User: The target is a DUF982 domain-containing protein from Hyphomicrobiales, possibly just one domain of it: MSKPMEIRPFGIAIDVKPGGYRVVKSIQQMSEILLDRWPEDKRNDDWEVARAACARALDTWTSAEAARAAFIMAAQAANIHVDADASGSSLPKVGDRWL

The starting binder is a nanobody: QVQLQESGGGLVQAGGSLRLSCAVSGSTFRVALMGWYRQAPGKQREFVASINSSGITFYRDSVKGRFTISRDNAKNTVYLQMNSLKPEDTAVYYCNALLVDRRNLYPVELYWGQGTQVTVSS

Predicted complex (target, then binder):
């Protein structure tokens, strides 16, 4: 049973104290960050692509991993730090059924 | 009719190398993001690497330093150079592409290839 709104969690250093991370667990959270918390001077082409990919995933209920990849690329291009270490992360495992 | 065609898979000994290619054809839209994913039997498909149109890359940690993603924008082709291959790299490798209209980023179109088998023997 697919849940396209759920994603493999990652941390992003946006709108947080130094050294802190916001944990992102869903496409809706990624979309909210893009719309409400993203620095205006960093809203470039990758940001626009990430917004479109998230909107598509929410509309179609598919391709959560592609939306996640597009979001992380936007963060990378904007020099916003992401802790996106997938299976090698120090986070506690809740099974291996992440998208 | 947009098509993604992977090539370059095969059987290789551990420690060896392979180079995968994936070409996007049949579209006048811009290919904004290309990526590689892989799926081993009985496991979920997992992200490997991605590259945007300006050449910025991102990798899963387990392949950093061994795999290199690159793209040729004139040919709308992405490559994955896989070095120091390990048996755990054995999977079907899929490419994907996010295509966007240059004038309007909505709608975005997502396309997947059919996959190419990579088998790494010990």
């Amino acid at each position: 049973m697919s849940k396209p709104m759920e994603i493999r969690p990652f941390g992003i250093a946006i709108d947080v104290k130094p050294g802190g991370y916001r944990v992102v667990k869903s496409i809706q959270q990624m979309s909210e960050i893009l719309l409400d918390r993203w620095p205006e001077d960093k809203r470039n082409d990758d940001w626009e692509v990430a917004r479109a990919a998230c909107a598509r995933a929410l509309d179609t209920w598919t391709s959560a991993e592609a939306a996640r990849a597009a979001f992380i690329m936007a963060a990378q291009a904007a020099n916003i730090h992401v802790d996106a270490d997938a299976s090698g992360s120090s986070l506690p495992k809740v099974g291996d059924r992440w998208l | 009719q947009v098509q993604l065609q992977e090539s370059g898979g095969g059987l290789v000994q551990a420690g060896g190398s392979l180079r995968l290619s994936c070409a996007v054809s049949g579209s006048t839209f811009r290919v904004a993001l290309m990526g590689w994913y892989r799926q081993a039997p009985g496991k979920q498909r997992e992200f490997v690497a991605s590259i945007n149109s300006s050449g910025i890359t991102f990798y899963r940690d387990s392949v950093k330093g061994r795999f290199t993603i690159s793209r040729d924008n004139a040919k709308n082709t992405v490559y994955l150079q896989m070095n120091s291959l390990k048996p755990e790299d054995t999977a079907v490798y899929y490419c994907n592409a996010l295509l966007v209209d240059r004038r309007n980023l909505y709608p975005v179109e997502l396309y997947w290839g059919q996959g190419t088998q990579v088998t790494v023997s010990s």

Where does it sit?

Advisor: It lies across a mostly helical surface. Target Val49, Ile72, Met73 and several alanines form a hydrophobic patch, bordered by acidic Asp45, Asp46 and Glu48 and polar Gln76. Every structure and effect described here comes from computation, with nothing measured. Numbering runs sequentially along each chain, without an antibody scheme.

User: The first mutant is F58Y+V108F. Binder Phe58 in CDR2 rests on target Ile72, Gln76 and Ala84, and Val108 in CDR3 on Ala52 and Ala53.

Advisor: It is predicted to bind far worse than the starting design. No reliable binding arrangement emerges. Both side chains grow, so crowding is plausible, but either could be responsible.

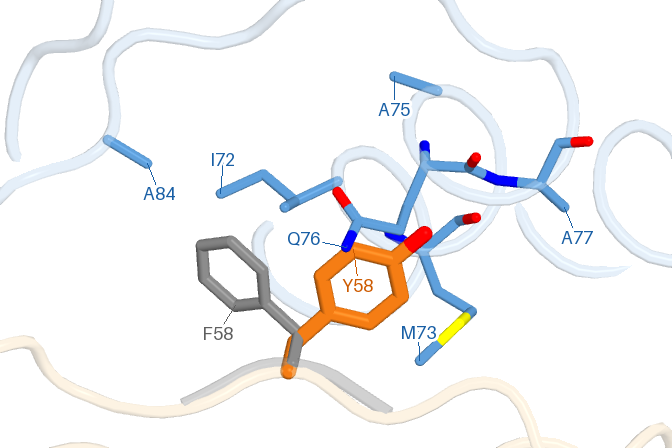
F58Y is overlaid on the earlier pose near Ile72, Gln76 and Ala84, with the old side chain gray, the new one orange and target residues blue. Here and below, any dashes link polar atoms that lie close in one sampled model; the text follows the consensus of the predictions, so the two can differ.

User: What about I56Y+Y106F? Ile56 in CDR2 touches target Met73, Gln76 and Ala77, while Tyr106 in CDR3 touches Ala52.

Advisor: This ranks far lower than the start. The binder shifts, Tyr56 keeps only Ala77, and Phe106 just grazes Ala52. Binder Thr57 also loses its backbone hydrogen bond to Gln76. A ring at 56 may be too bulky to nestle against the helix.

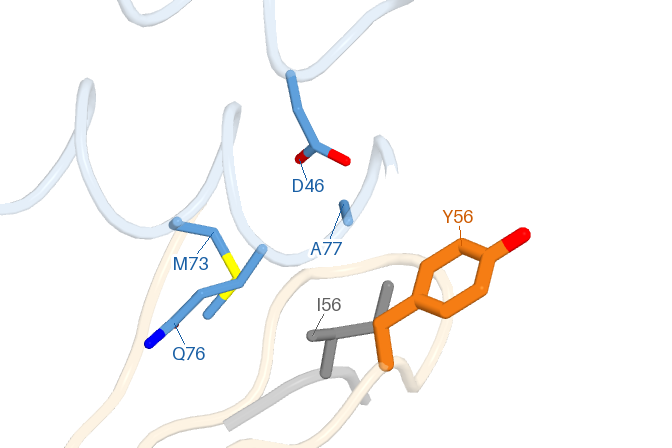
I56Y is shown with target Met73, Gln76 and Ala77.

User: And N52D+T57W in CDR2? Asn52 hydrogen-bonds to target Asp46 and touches Met73, and Thr57 has that backbone bond to Gln76.

Advisor: Expect a much weaker binder, with no dependable pose. Asp52 would put a negative charge beside Asp46, though the large tryptophan could also interfere.

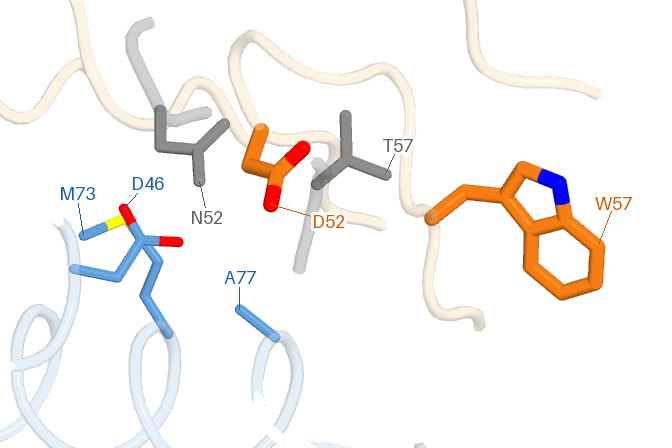
N52D+T57W is shown with target Asp46, Met73 and Ala77.

User: In CDR1, Ala32 contacts target Val49, and Leu33 contacts Ala69 and Met73. How does A32R+L33M do?

Advisor: It scores far below the start. Arg32 forms a salt bridge with Asp46, and both new residues touch Met73. However, the binder moves: Arg30 loses its salt bridge to Asp45, and Asn52 loses Asp46 and Met73. The gains, including new packing by binder Leu98 and Leu110, apparently cannot compensate.

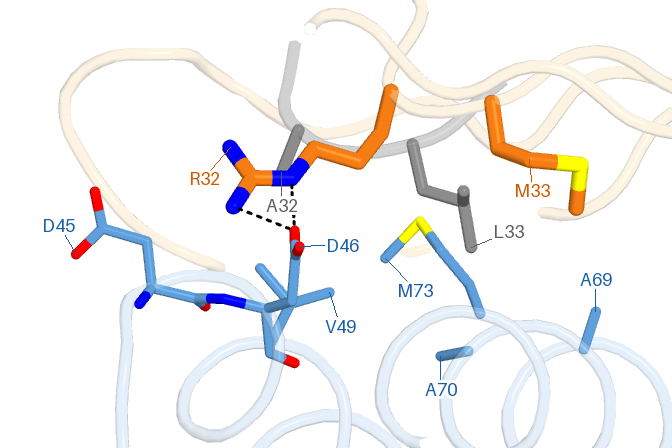
A32R+L33M is shown with target Asp45, Asp46, Val49 and Met73.

User: Y106E+V108L changes two CDR3 residues that lie on target Ala52, with Val108 also on Ala53. What happens?

Advisor: Predicted binding is far worse. Glu106 finds no lasting partner, Leu108 trades the alanines for a backbone hydrogen bond to Arg56, and the bond from binder Thr57 to Gln76 disappears. Losing the nonpolar cover over the alanines may be the cost.

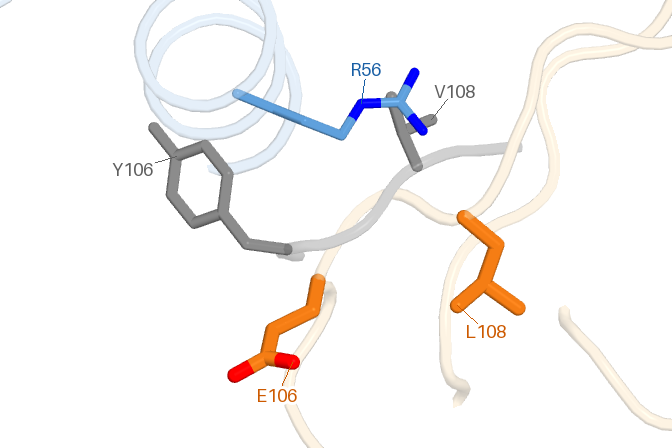
Y106E+V108L is shown near target Arg56, with the old binder overlaid on the new pose.

User: R30I+N52T replaces the binder's partners for target Asp45 and Asp46. How does it compare?

Advisor: It ranks far lower and has no well-defined pose. Isoleucine cannot form a salt bridge, and threonine may be too short to reach Asp46, so both links to the acidic edge may go.

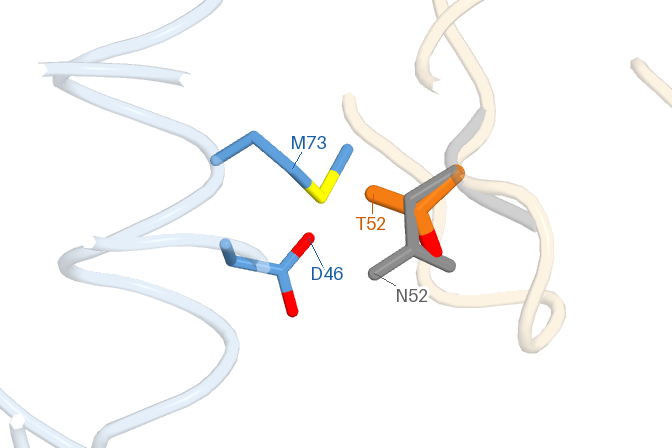
N52T is overlaid on the earlier pose beside target Asp46 and Met73.

User: What of N52H+V108Q, at the residues touching target Asp46 and Met73, and Ala52 and Ala53?

Advisor: This is expected to be a far weaker binder than the start, and its placement is uncertain. Histidine is bulkier than asparagine, and glutamine brings a polar group to a nonpolar spot. Either might disrupt the fit.

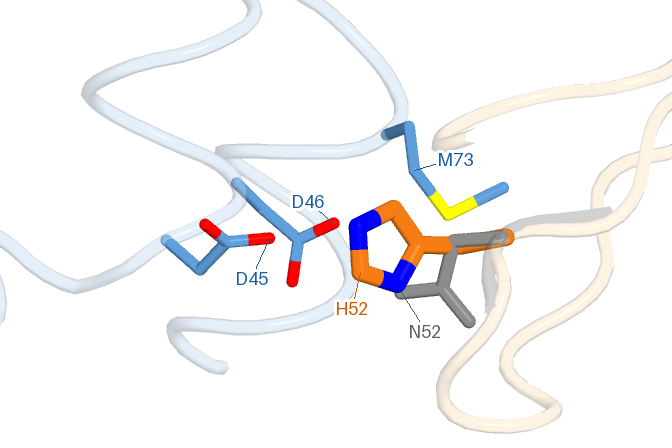
N52H is overlaid on the earlier pose near target Asp45, Asp46 and Met73.

User: Next is L98S+R102Y in CDR3. Leu98 only brushes target Val49 and Ala70, and Arg102 has no consistent contact.

Advisor: It is predicted to bind better and becomes the best design so far. Ser98 sits against Val49, while Tyr102 hydrogen-bonds to Asp45 and lies on Glu48. The binder resettles, bringing Leu33 onto Val49 and framework Tyr37 and Gln44 onto target Ala66 and Trp61. Binder Ala32, Thr57 and Leu105 give up contacts. The smaller serine may allow closer seating while tyrosine engages the acidic edge, but their contributions cannot be separated.

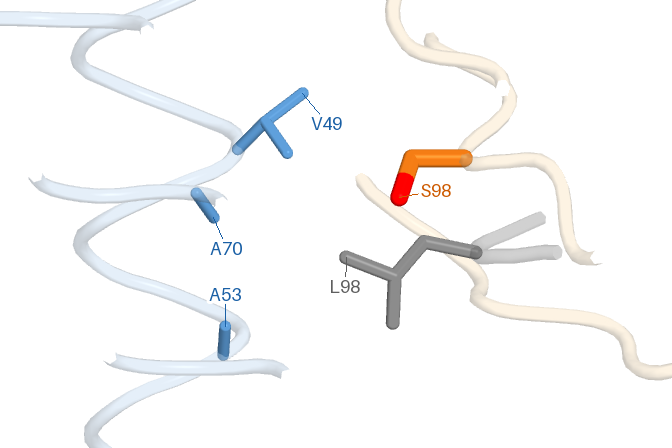
L98S is shown with target Val49, Ala53 and Ala70.

User: On that background, Ile56 touches target Met73 and Ala77, and Phe58 touches Ile72, Gln76 and Ala84. What does I56T+F58V do?

Advisor: It ranks higher, so both substitutions join the best design so far. Thr56 contacts Met73 and Gln76, and Val58 contacts Ile72, Met73 and Gln76. Two short, branched side chains probably let CDR2 fit snugly around Met73.

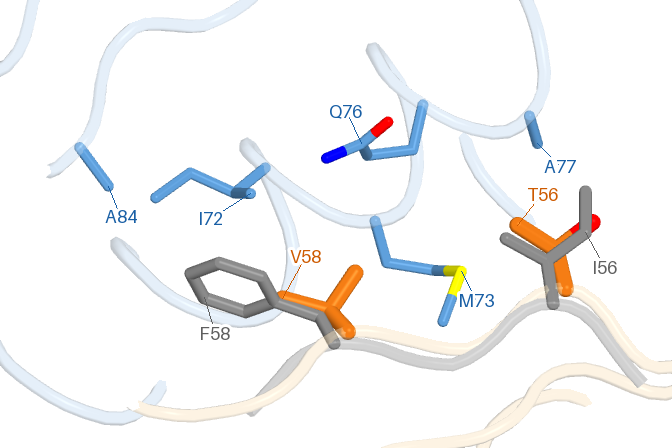
I56T+F58V is shown with target Ile72, Met73 and Gln76.

User: And Y106F+L110F in CDR3? Tyr106 now only skims target Arg56, and Leu110 rests on Ala53.

Advisor: It scores about level with the best design so far and is not kept. Phe106 stays marginal, while Phe110 spreads over Ala52, Ala53 and Arg56. There seems to be room for a ring here, but little reward.

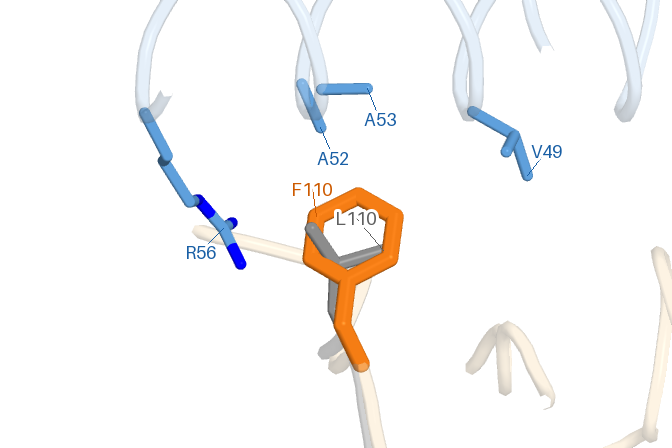
L110F is shown with target Ala52, Ala53 and Arg56.

User: How about A32H+V58R? Ala32 lightly touches target Asp45 and Val49, and Val58 sits on Ile72, Met73 and Gln76.

Advisor: The mutant is predicted to bind far worse, with no convincing pose. A long, charged arginine probably suits that largely hydrophobic spot poorly, and histidine may crowd CDR1.

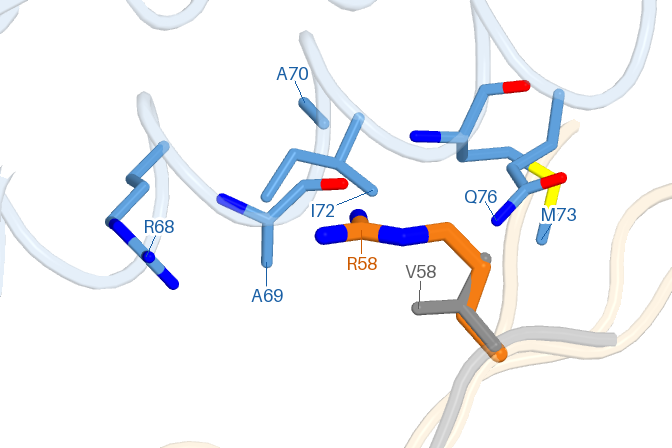
V58R is overlaid on the earlier pose near target Arg68, Ile72, Met73 and Gln76.

User: Arg30 and Tyr102 both bond to target Asp45, and Tyr102 also lies on Glu48. What follows from R30S+Y102S?

Advisor: It scores below the best design so far. Neither serine keeps a stable contact, although binder Leu110 picks up Arg56. Serine is presumably too short to reach the acidic edge from either position.

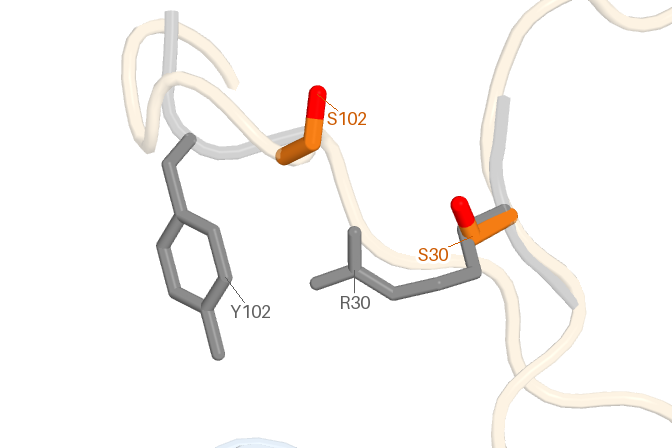
R30S+Y102S is shown with the old binder overlaid on the new pose and no target residue near enough to draw.

User: Consider L33W+T56W. Leu33 touches target Val49, Ala70 and Met73, and Thr56 touches Met73 and Gln76.

Advisor: It ranks far lower, and no trustworthy arrangement is found. Both positions already press against Met73, so there is probably too little space for one or both tryptophans.

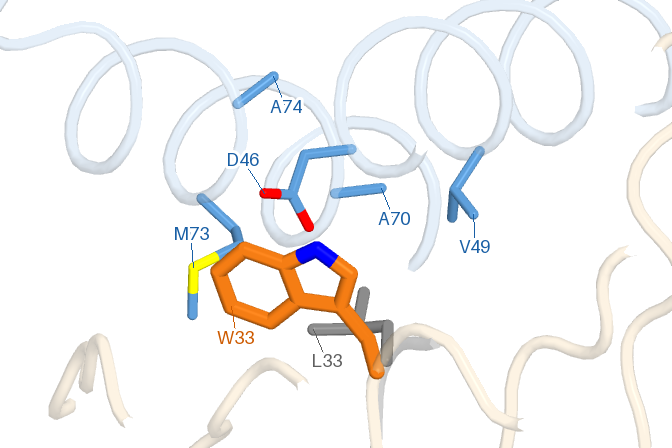
L33W is overlaid on the earlier pose among target Val49, Ala70 and Met73.

User: What about Y106I+L110I, where Tyr106 skims target Arg56 and Leu110 meets Ala53?

Advisor: Predicted binding is essentially unchanged, and the best design so far stays. Ile106 hardly reaches Arg56, and Ile110 covers Ala52 and Ala53. In this pose, both positions appear to accept varied hydrophobic side chains.

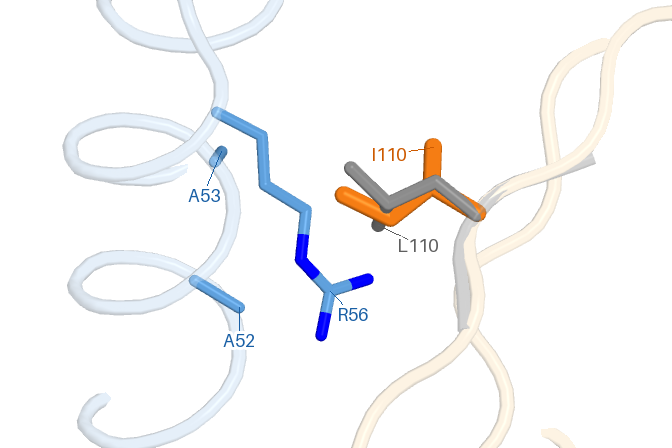
L110I is shown with target Ala52, Ala53 and Arg56.

User: Thr56 contacts target Met73 and Gln76, and Glu109 in CDR3 forms a salt bridge with target Arg56. How does T56N+E109D fare?

Advisor: It is expected to be a weaker binder. Asp109 keeps the salt bridge, but Asn56 only grazes Met73 and Ala77. Binder Val58 loses Gln76, and Leu110 loses Ala53. Asparagine may pack less well than branched threonine, or the shorter acid may tug CDR3 out of place.

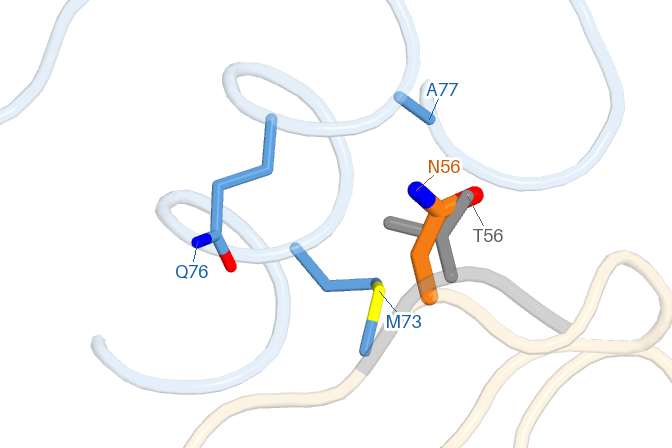
T56N is shown with target Met73, Gln76 and Ala77.

User: And N52A+Y102R? Asn52 bonds to target Asp46 and touches Met73, while Tyr102 engages Asp45 and Glu48.

Advisor: It scores far below the best design so far and adopts a different pose. Ala52 of the binder touches Val49 instead. Arg102 forms salt bridges with Asp45 and Glu48, bonds to the Arg43 backbone and touches Asn44. Those attractive contacts apparently cannot make up for losing Asn52 and the earlier seating.

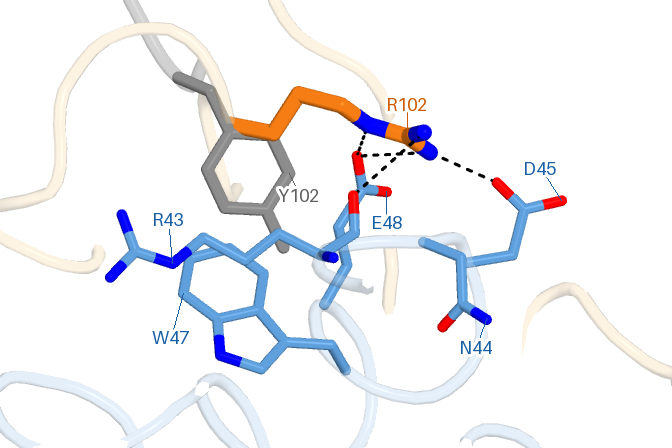
Y102R is shown near target Arg43, Asn44, Asp45 and Glu48, with the old binder overlaid on the new pose.

User: Which design is best overall?

Advisor: The one carrying I56T+F58V+L98S+R102Y, which is predicted to bind far better than the start and has a confidently modelled interface: QVQLQESGGGLVQAGGSLRLSCAVSGSTFRVALMGWYRQAPGKQREFVASINSSGTTVYRDSVKGRFTISRDNAKNTVYLQMNSLKPEDTAVYYCNASLVDYRNLYPVELYWGQGTQVTVSS

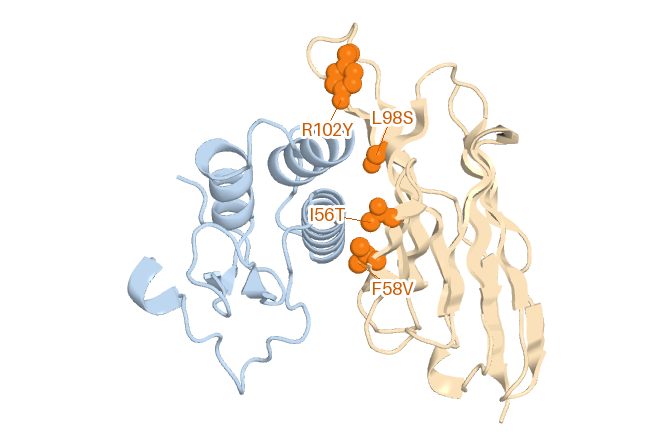
The final complex is shown with the target pale blue, the binder pale orange and the substituted side chains as orange spheres.

User: So what does this target want from a binder?

Advisor: The predictions favor compact side chains against the hydrophobic patch: binder Leu33, Thr56 and Val58 around target Met73, and Ser98 and Val108 at Val49. Along the acidic edge, they favor hydrogen-bond donors with enough reach: Arg30 and Tyr102 for Asp45, and Asn52 for Asp46. On the CDR3 side, Glu109 pairs with target Arg56, while positions 106 and 110 tolerate several hydrophobic residues. Framework Tyr37, Gln44, Arg45, Phe47 and Trp112 cover the target stretch from Trp61 to Ala69.

The predictions argue against replacing Asn52, enlarging Ala32 or Val108, putting large rings at 33 or 56, and placing tyrosine or arginine at 58. They also caution against new salt bridges that come with a loss of established contacts. Since every mutant changes two residues, each preference for a single position remains an inference.